# A helical minibinder against an anti-sigma factor antagonist

A serine at the start of a helix marked this site on the target, an anti-sigma factor antagonist from Planctomycetota. Set between a glycine and an isoleucine, it offered both its hydroxyl and its backbone for hydrogen bonding.

Target sequence: MTNKVFRLERDGNVLIVIPQGDASGFRYHDVHQESNTTLQVLDDPSLVHVVVDFTSEQMLGSIIISVVIKVCRKVSGKGGKAVFCNASADMLEVLQTMNLTRMWTHYLSRSEAIAAVRAD

Starting binder, 65 residues: SLVSDAEVVALLLELLDASEDDPAVRELFEEFARAIDEAERRGASREEMERIVERYKRRRRALRQ

In silico complex, binder last:
């Protein structure tokens, strides 16, 4: 499998979740499996916050949005912070129209997003 | 499209949550996800999206008993 739904990176106690924009060739079994893998990574108590970085996503379908929501809810439910960054104009409009940016703030860069979730 | 997206996302979330413990729900999620992705790619109308959502809500209810 060379096409993944999400790329995961780590910066200290922050998990960086990078949705992949091209779902062509993905099996929907893979979406379910990668959703569960991401949620299991967040069971690590050393990971406290999430930054969802939309750098790779130009067209976000309902499926990817759903997994992003589930990840952000898990972090918020554990007392951490979840935020978005690097959304294209089209993607940001979708997030705003669904009222997701009221729950999880969007920042123009990954650096700003990481700083924001660590600001306590 | 936005109202349709919200209903689609709500059902996707319900199925994802229930699928961890239930292989039948996981299979239903995969079928629904494929149907939604295909419909979104071809620009399906709001009415068509609503019909898809209702079909899969019915199937989900049948699994609960």
């Amino acid at each position: 499998m060379t096409n993944k739904v999400f790329r995961l990176e780590r910066d200290g106690n922050v998990l960086i979740v990078i949705p992949q924009g091209d779902a062509s060739g993905f099996r929907y079994h893979d979406v379910h499996q990668e959703s569960n893998t991401t949620l299991q990574v967040l069971d690590d108590p050393s990971l406290v916050h999430v930054v969802v970085d939309f750098t790779s996503e130009q067209m976000l379908g309902s499926i990817i949005i759903s997994v992003v929501i589930k990840v952000c809810r898990k972090v918020s439910g554990k007392g951490g912070k979840a935020v978005f960054c690097n959304a294209s104009a089209d993607m940001l409009e979708v997030l705003q129209t669904m009222n997701l940016t009221r729950m999880w703030t969007h920042y123009l860069s990954r650096s700003e997003a990481i700083a924001a979730v660590r600001a306590d | 499209s936005l109202v349709s997206d919200a209903e689609v996302v709500a059902l996707l979330l319900e199925l994802l949550d229930a699928s961890e413990d239930d292989p039948a729900v996981r299979e239903l999620f995969e079928e629904f996800a494929r149907a939604i992705d295909e419909a979104e790619r071809r620009g399906a109308s709001r009415e068509e999206m609503e019909r898809i959502v209702e079909r899969y809500k019915r199937r989900r209810r049948a699994l609960r008993q």

That serine was the target's Ser62. The binder's first helix ran along the target from Ser62 to Lys70, while its second reached Tyr28, His32 and Ser62. All structures and binding effects described here were predicted by a model, and none was measured in an experiment.

Each candidate was made from the best design so far, the current lead, and compared with it. Mutated positions belong to the binder, and residues with three-letter names belong to the target unless marked otherwise.

## The middle of the first helix and its surroundings

The first candidate changed valine 9 to alanine, where the valine had rested against Ser62, Ser66 and Met98. It ranked far worse. No reliable bound arrangement emerged, so the cause could only be inferred: alanine was probably too small to fill the space between these residues.

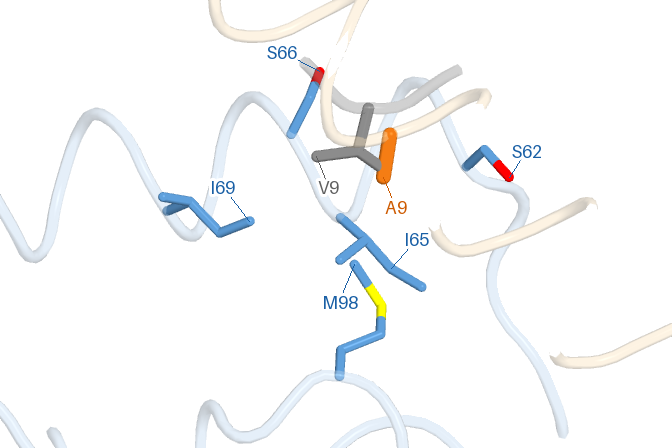
Valine 9 to alanine near Ser62, Ser66 and Met98, with the old side chain gray, the new one orange and target residues blue. Each close-up shows one of several predicted models, with close polar atoms joined by dashes; only those that persist from model to model count as bonds in the text.

Glutamate 20 to valine came with arginine 41 to valine. The glutamate had only grazed Asn36, Leu39 and Lys70, and the arginine, on the second helix, Ala23 and Ser24. The result was a predicted loss. Neither valine kept a lasting contact, suggesting that long, charged side chains suited at least one of these edges better.

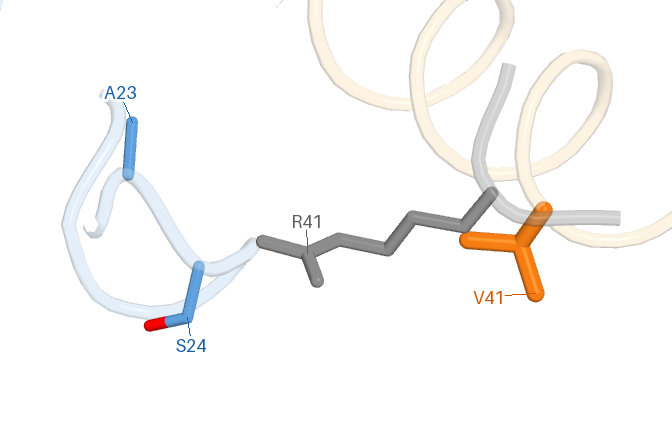
Arginine 41 to valine beside the target's Ala23 and Ser24.

Next came leucine 13 to asparagine and arginine 34 to tyrosine. The leucine had lain against Ser66, Ile69 and Lys70, and the arginine against Tyr28. The pair was predicted to destabilize the complex. Asparagine retained only Ser66, tyrosine merely brushed Arg27, and among other shifts the binder's Asp37 lost its hydrogen bond to Tyr28. Reduced packing at either position could have been responsible.

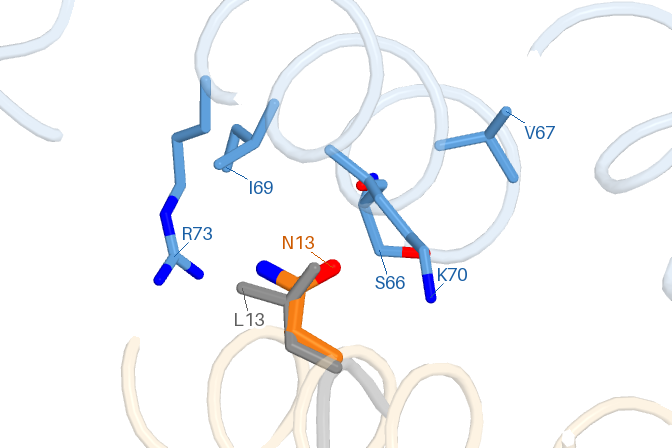
Leucine 13 to asparagine near the target's Ser66, Ile69 and Lys70.

Leucine 16 to methionine altered a side chain that had touched His32 and Lys70. This candidate ranked better and became the current lead. Methionine lay against Ser66 and Lys70, perhaps because its flexible, unbranched chain followed the target helix more easily. The gain came despite some lost second-helix contacts with Tyr28, His29 and Ile63.

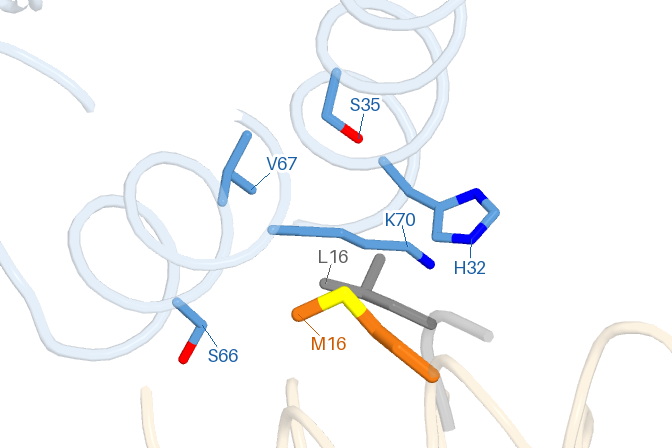
Leucine 16 to methionine among the target's His32, Ser66 and Lys70.

## Around Ser62 and Ile63

Leucine 12 to valine was combined with alanine 33 to isoleucine. The leucine had covered Ser62, Ile63 and Ser66, while the alanine, on the second helix, met Tyr28. A large predicted loss followed. Valine reached only Ser66, although isoleucine touched both Tyr28 and Ile63. Added bulk on the second helix apparently could not replace leucine's reach, or was itself a burden.

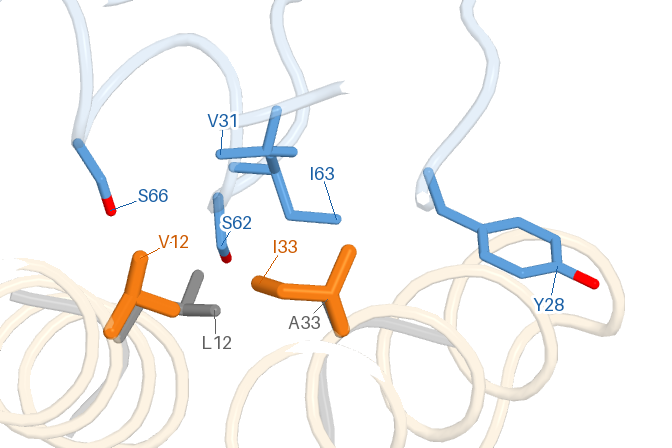
Leucine 12 to valine and alanine 33 to isoleucine near the target's Tyr28, Ile63 and Ser66.

Another candidate paired leucine 12 to phenylalanine with glutamate 40 to phenylalanine. Both old residues had met Ser62, the glutamate by hydrogen bonding from the second helix to its side chain and backbone. It ranked far worse, and the binder could not be placed with confidence. Crowding at position 12 and lost hydrogen bonding at position 40 were both plausible causes.

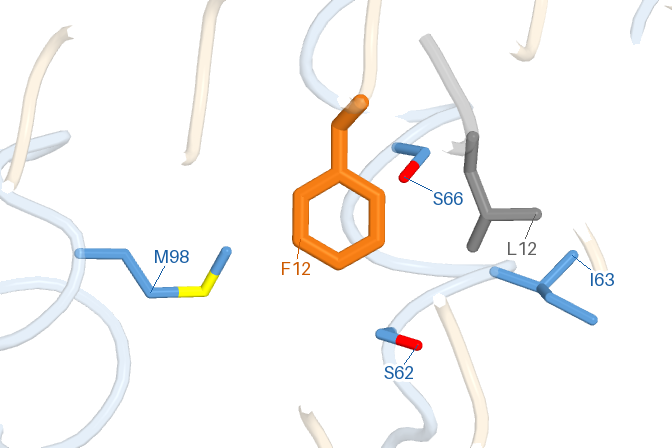
Leucine 12 to phenylalanine beside the target's Ser62, Ile63 and Ser66.

## The amino-terminal end of the first helix

Leucine 2 to phenylalanine and aspartate 17 to methionine replaced, respectively, a contact with Thr97 and a salt bridge with Lys70. Together they were predicted to destabilize the complex greatly. The ring settled on Met59, Leu60 and Gly61, and the methionine found no consistent partner. The loss may have reflected the relocated contact, the missing charge pair, or both.

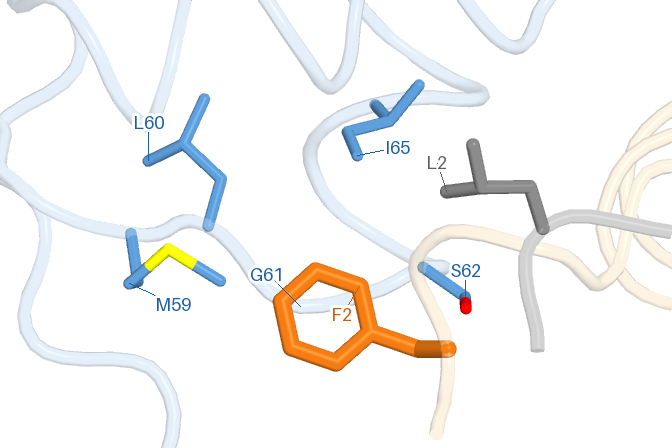
Leucine 2 to phenylalanine near the target's Met59, Leu60 and Gly61, with the old binder laid onto the new pose.

Aspartate 5 to phenylalanine arrived with valine 8 to threonine. The aspartate had scarcely reached Met98, and the valine had leaned on Ser62. This pair was predicted to stabilize the complex, and both mutations joined methionine 16 in the current lead. Threonine kept the Ser62 contact, while phenylalanine spread across Gly61, Ser62, Ile65, Val94 and Met98. Replacing a charge beside this largely nonpolar patch probably helped, though neither mutation was tried alone.

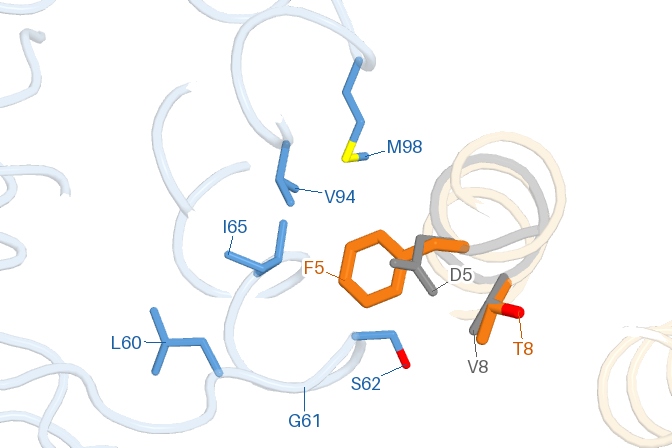
Aspartate 5 to phenylalanine and valine 8 to threonine near the target's Ser62, Ile65, Val94 and Met98.

## Polar and nonpolar contacts on both helices

Leucine 13 to glutamine was tried with glutamate 40 to proline. In the current lead, the leucine touched Ser66 and Ile69, and the glutamate lay against Gly61 while hydrogen bonding to Ser62. The predicted loss was large. Glutamine kept the packing and added hydrogen bonds to Arg73 and the Ser66 backbone, but proline lost hold of the target. Lacking a backbone amide hydrogen, proline may also have disturbed its own helix.

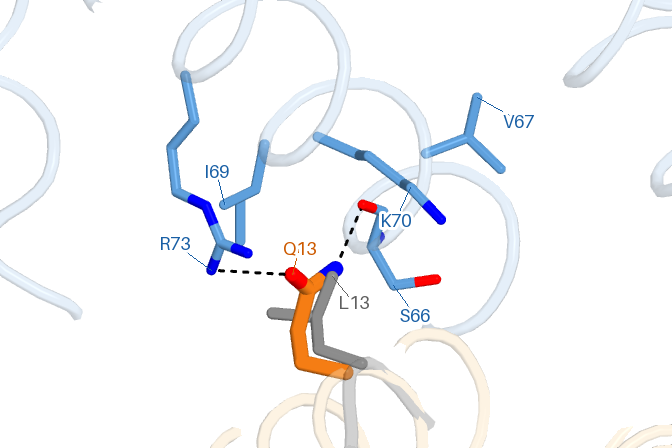
Leucine 13 to glutamine near the target's Ser66, Ile69 and Arg73.

Glutamate 30 to glutamine neutralized a second-helix residue that packed against Tyr28 and hydrogen bonded to it. The ranking was essentially unchanged, and the mutation was not kept. Glutamine made no persistent contact, so this interaction probably contributed little.

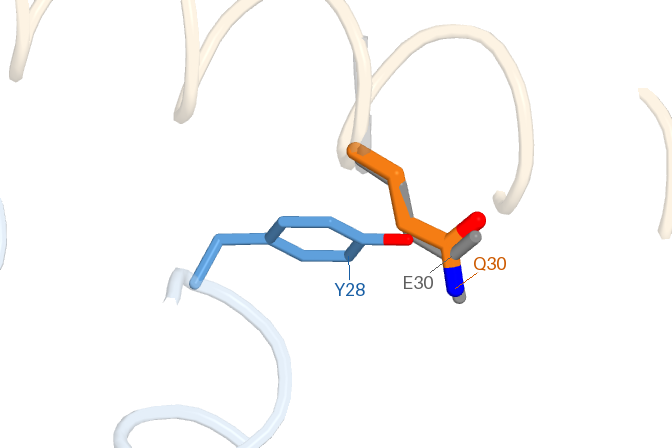
Glutamate 30 to glutamine beside the target's Tyr28.

Glutamate 30 to threonine and glutamate 40 to alanine then changed the partners of Tyr28 and of Gly61 and Ser62 together. The candidate ranked worse. Threonine only skimmed Tyr28, and alanine held no contact. Since position 30 had already given up its contact without cost, the lost Ser62 hydrogen bonds were the likelier cause.

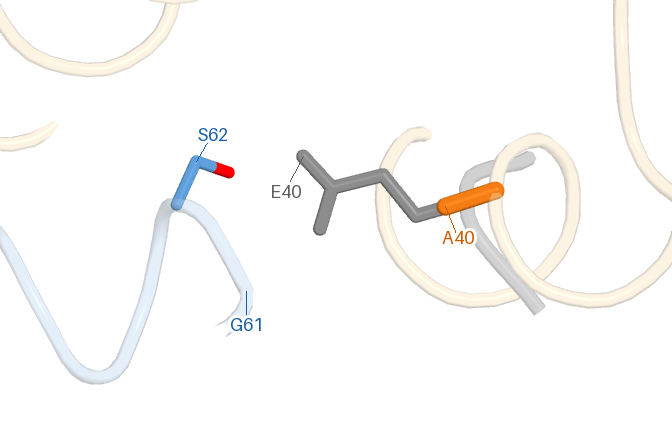
Glutamate 40 to alanine beside the target's Gly61 and Ser62.

Phenylalanine 5 to methionine exchanged the ring lying over Gly61, Ser62, Ile65, Val94 and Met98 for a flexible chain. It ranked about the same, leaving the current lead in place. Methionine touched Leu60, Ser62, Ile65 and Val94 only lightly, while the second helix gained packing against Ser62 and Ile63. Extensive contact from a ring therefore seemed dispensable.

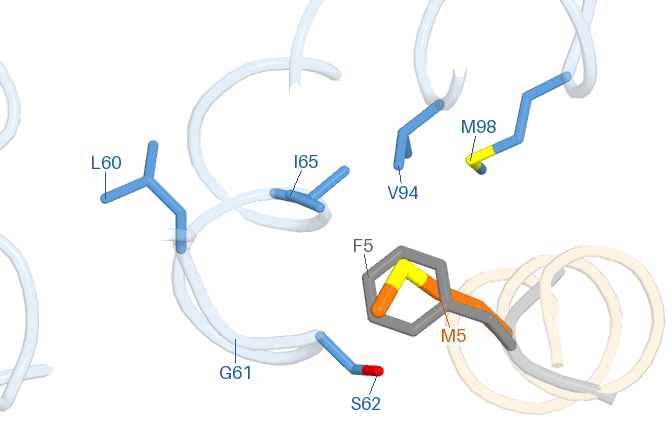
Phenylalanine 5 to methionine near the target's Leu60, Ser62, Ile65 and Val94.

Aspartate 17 to glutamate and glutamate 40 to aspartate preserved charge but altered the lengths of the side chains bound to Lys70 and Ser62. The swap was predicted to destabilize the complex. Position 17 moved its salt bridge to Arg73, and position 40 no longer engaged the target. Reach, as well as charge, appeared to matter.

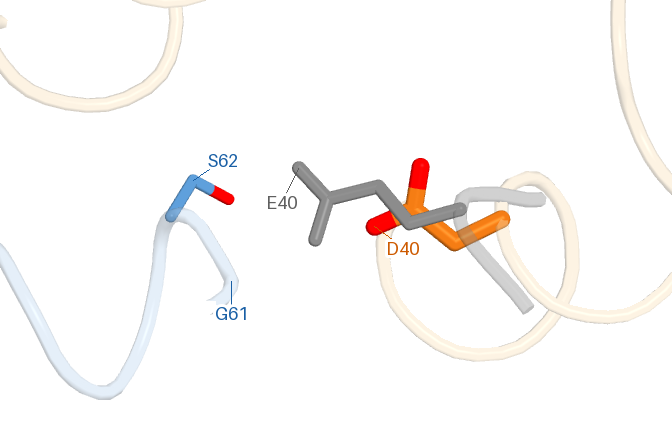
Glutamate 40 to aspartate beside the target's Gly61 and Ser62.

Leucine 13 to tyrosine accompanied arginine 34 to serine. The leucine had contacted Ser66 and Ile69, and the arginine Tyr28. This combination ranked worse. Serine still met Tyr28, but tyrosine shifted to Ile69, Lys70 and Arg73. The binder's Leu12 also left Ser66, and its Phe29 left His32, hinting that the larger ring had nudged the interface apart.

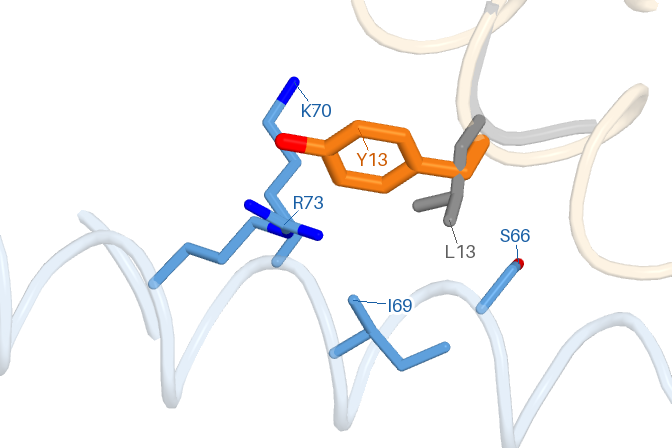
Leucine 13 to tyrosine near the target's Ile69, Lys70 and Arg73.

Leucine 12 to glutamine placed an amide where leucine had covered Ser62, Ile63 and Ser66. The outcome was a predicted loss. Glutamine still packed against Ser62 and Ile63, and it hydrogen bonded to Ser62, Ser66 and the Ile63 backbone. Those bonds probably failed to repay the cost of removing a polar group from water.

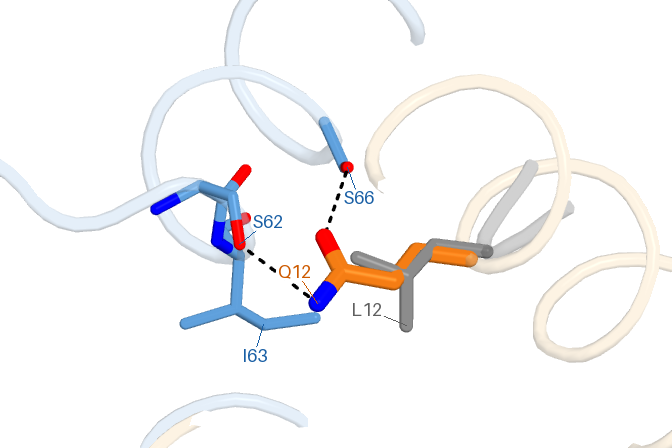
Leucine 12 to glutamine among the target's Ser62, Ile63 and Ser66.

Phenylalanine 5 to leucine put a smaller, branched side chain on the patch spanning Gly61, Ser62, Ile65, Val94 and Met98. No real change was predicted, and phenylalanine stayed. Leucine retained Ser62, Ile65 and Met98, which again suggested that several sizeable nonpolar residues could serve here.

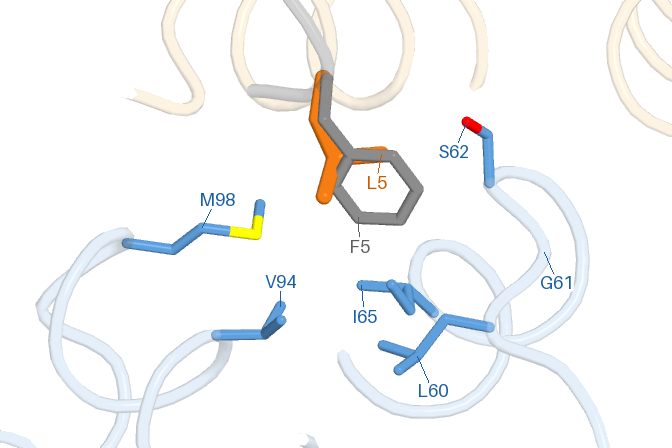
Phenylalanine 5 to leucine near the target's Ser62, Ile65 and Met98.

## The face of the second helix

Glutamate 40 to asparagine changed only the residue that lay on Gly61 and hydrogen bonded to Ser62. It was predicted to destabilize the complex. Asparagine formed no stable contact, probably because it was too short and lacked the negative charge that suits the amino end of a helix.

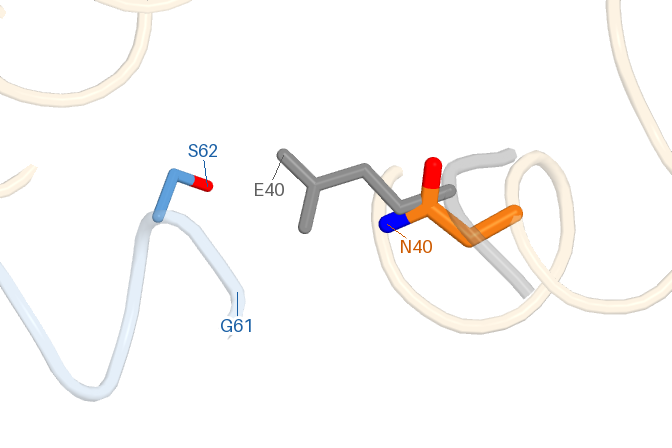
Glutamate 40 to asparagine beside the target's Gly61 and Ser62.

Phenylalanine 29 to tyrosine was paired with aspartate 37 to alanine. The phenylalanine had rested on His32, and the aspartate had grazed Phe26 and Ile63. With a predicted gain, this candidate became the current lead. Tyrosine had no regular target partner and alanine only brushed Ile63, so the contacts did not explain the result. Alanine's preference for helices may have played a part.

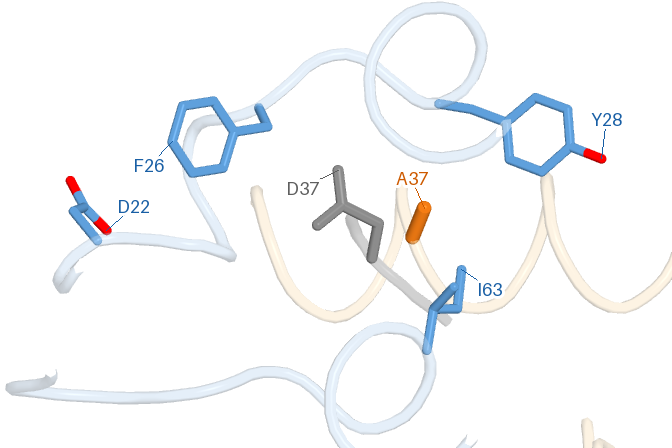
Aspartate 37 to alanine near the target's Phe26, Tyr28 and Ile63.

## The whole interface

That candidate was the best overall and ranked far better than the starting binder. It carried aspartate 5 to phenylalanine, valine 8 to threonine, leucine 16 to methionine, phenylalanine 29 to tyrosine and aspartate 37 to alanine, and its interface was predicted with confidence.

Final binder: SLVSFAETVALLLELMDASEDDPAVRELYEEFARAIAEAERRGASREEMERIVERYKRRRRALRQ

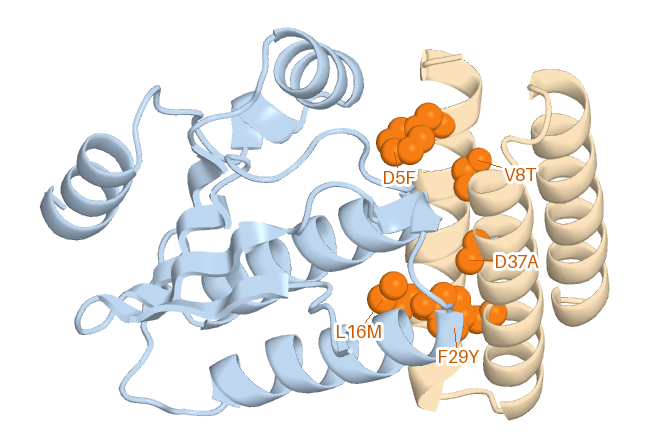
The final complex, with the target pale blue, the binder pale orange and side chains that differ from the start as orange spheres.

The predictions favored a nonpolar stripe along the binder's first helix: valine at 9 against Ser62, Ile65, Ser66 and Met98, leucine at 12 over Ile63, leucine at 13 on Ile69, and methionine at 16 against Lys70. With threonine at 8, position 5 accepted phenylalanine, leucine or methionine about equally.

Around that stripe, they favored glutamate at 40, long enough to hydrogen bond to the side chain and backbone of Ser62. The best design also paired the binder's Asp17 and Glu20 with the target's Lys70, and set the binder's Ala33 and Arg34 against the target's Tyr28, although none of these positions was tested alone.

The predictions argued against shrinking position 9, making position 12 polar, or shortening and neutralizing position 40. Every candidate that replaced leucine 12 or leucine 13 ranked worse, even those that added hydrogen bonds.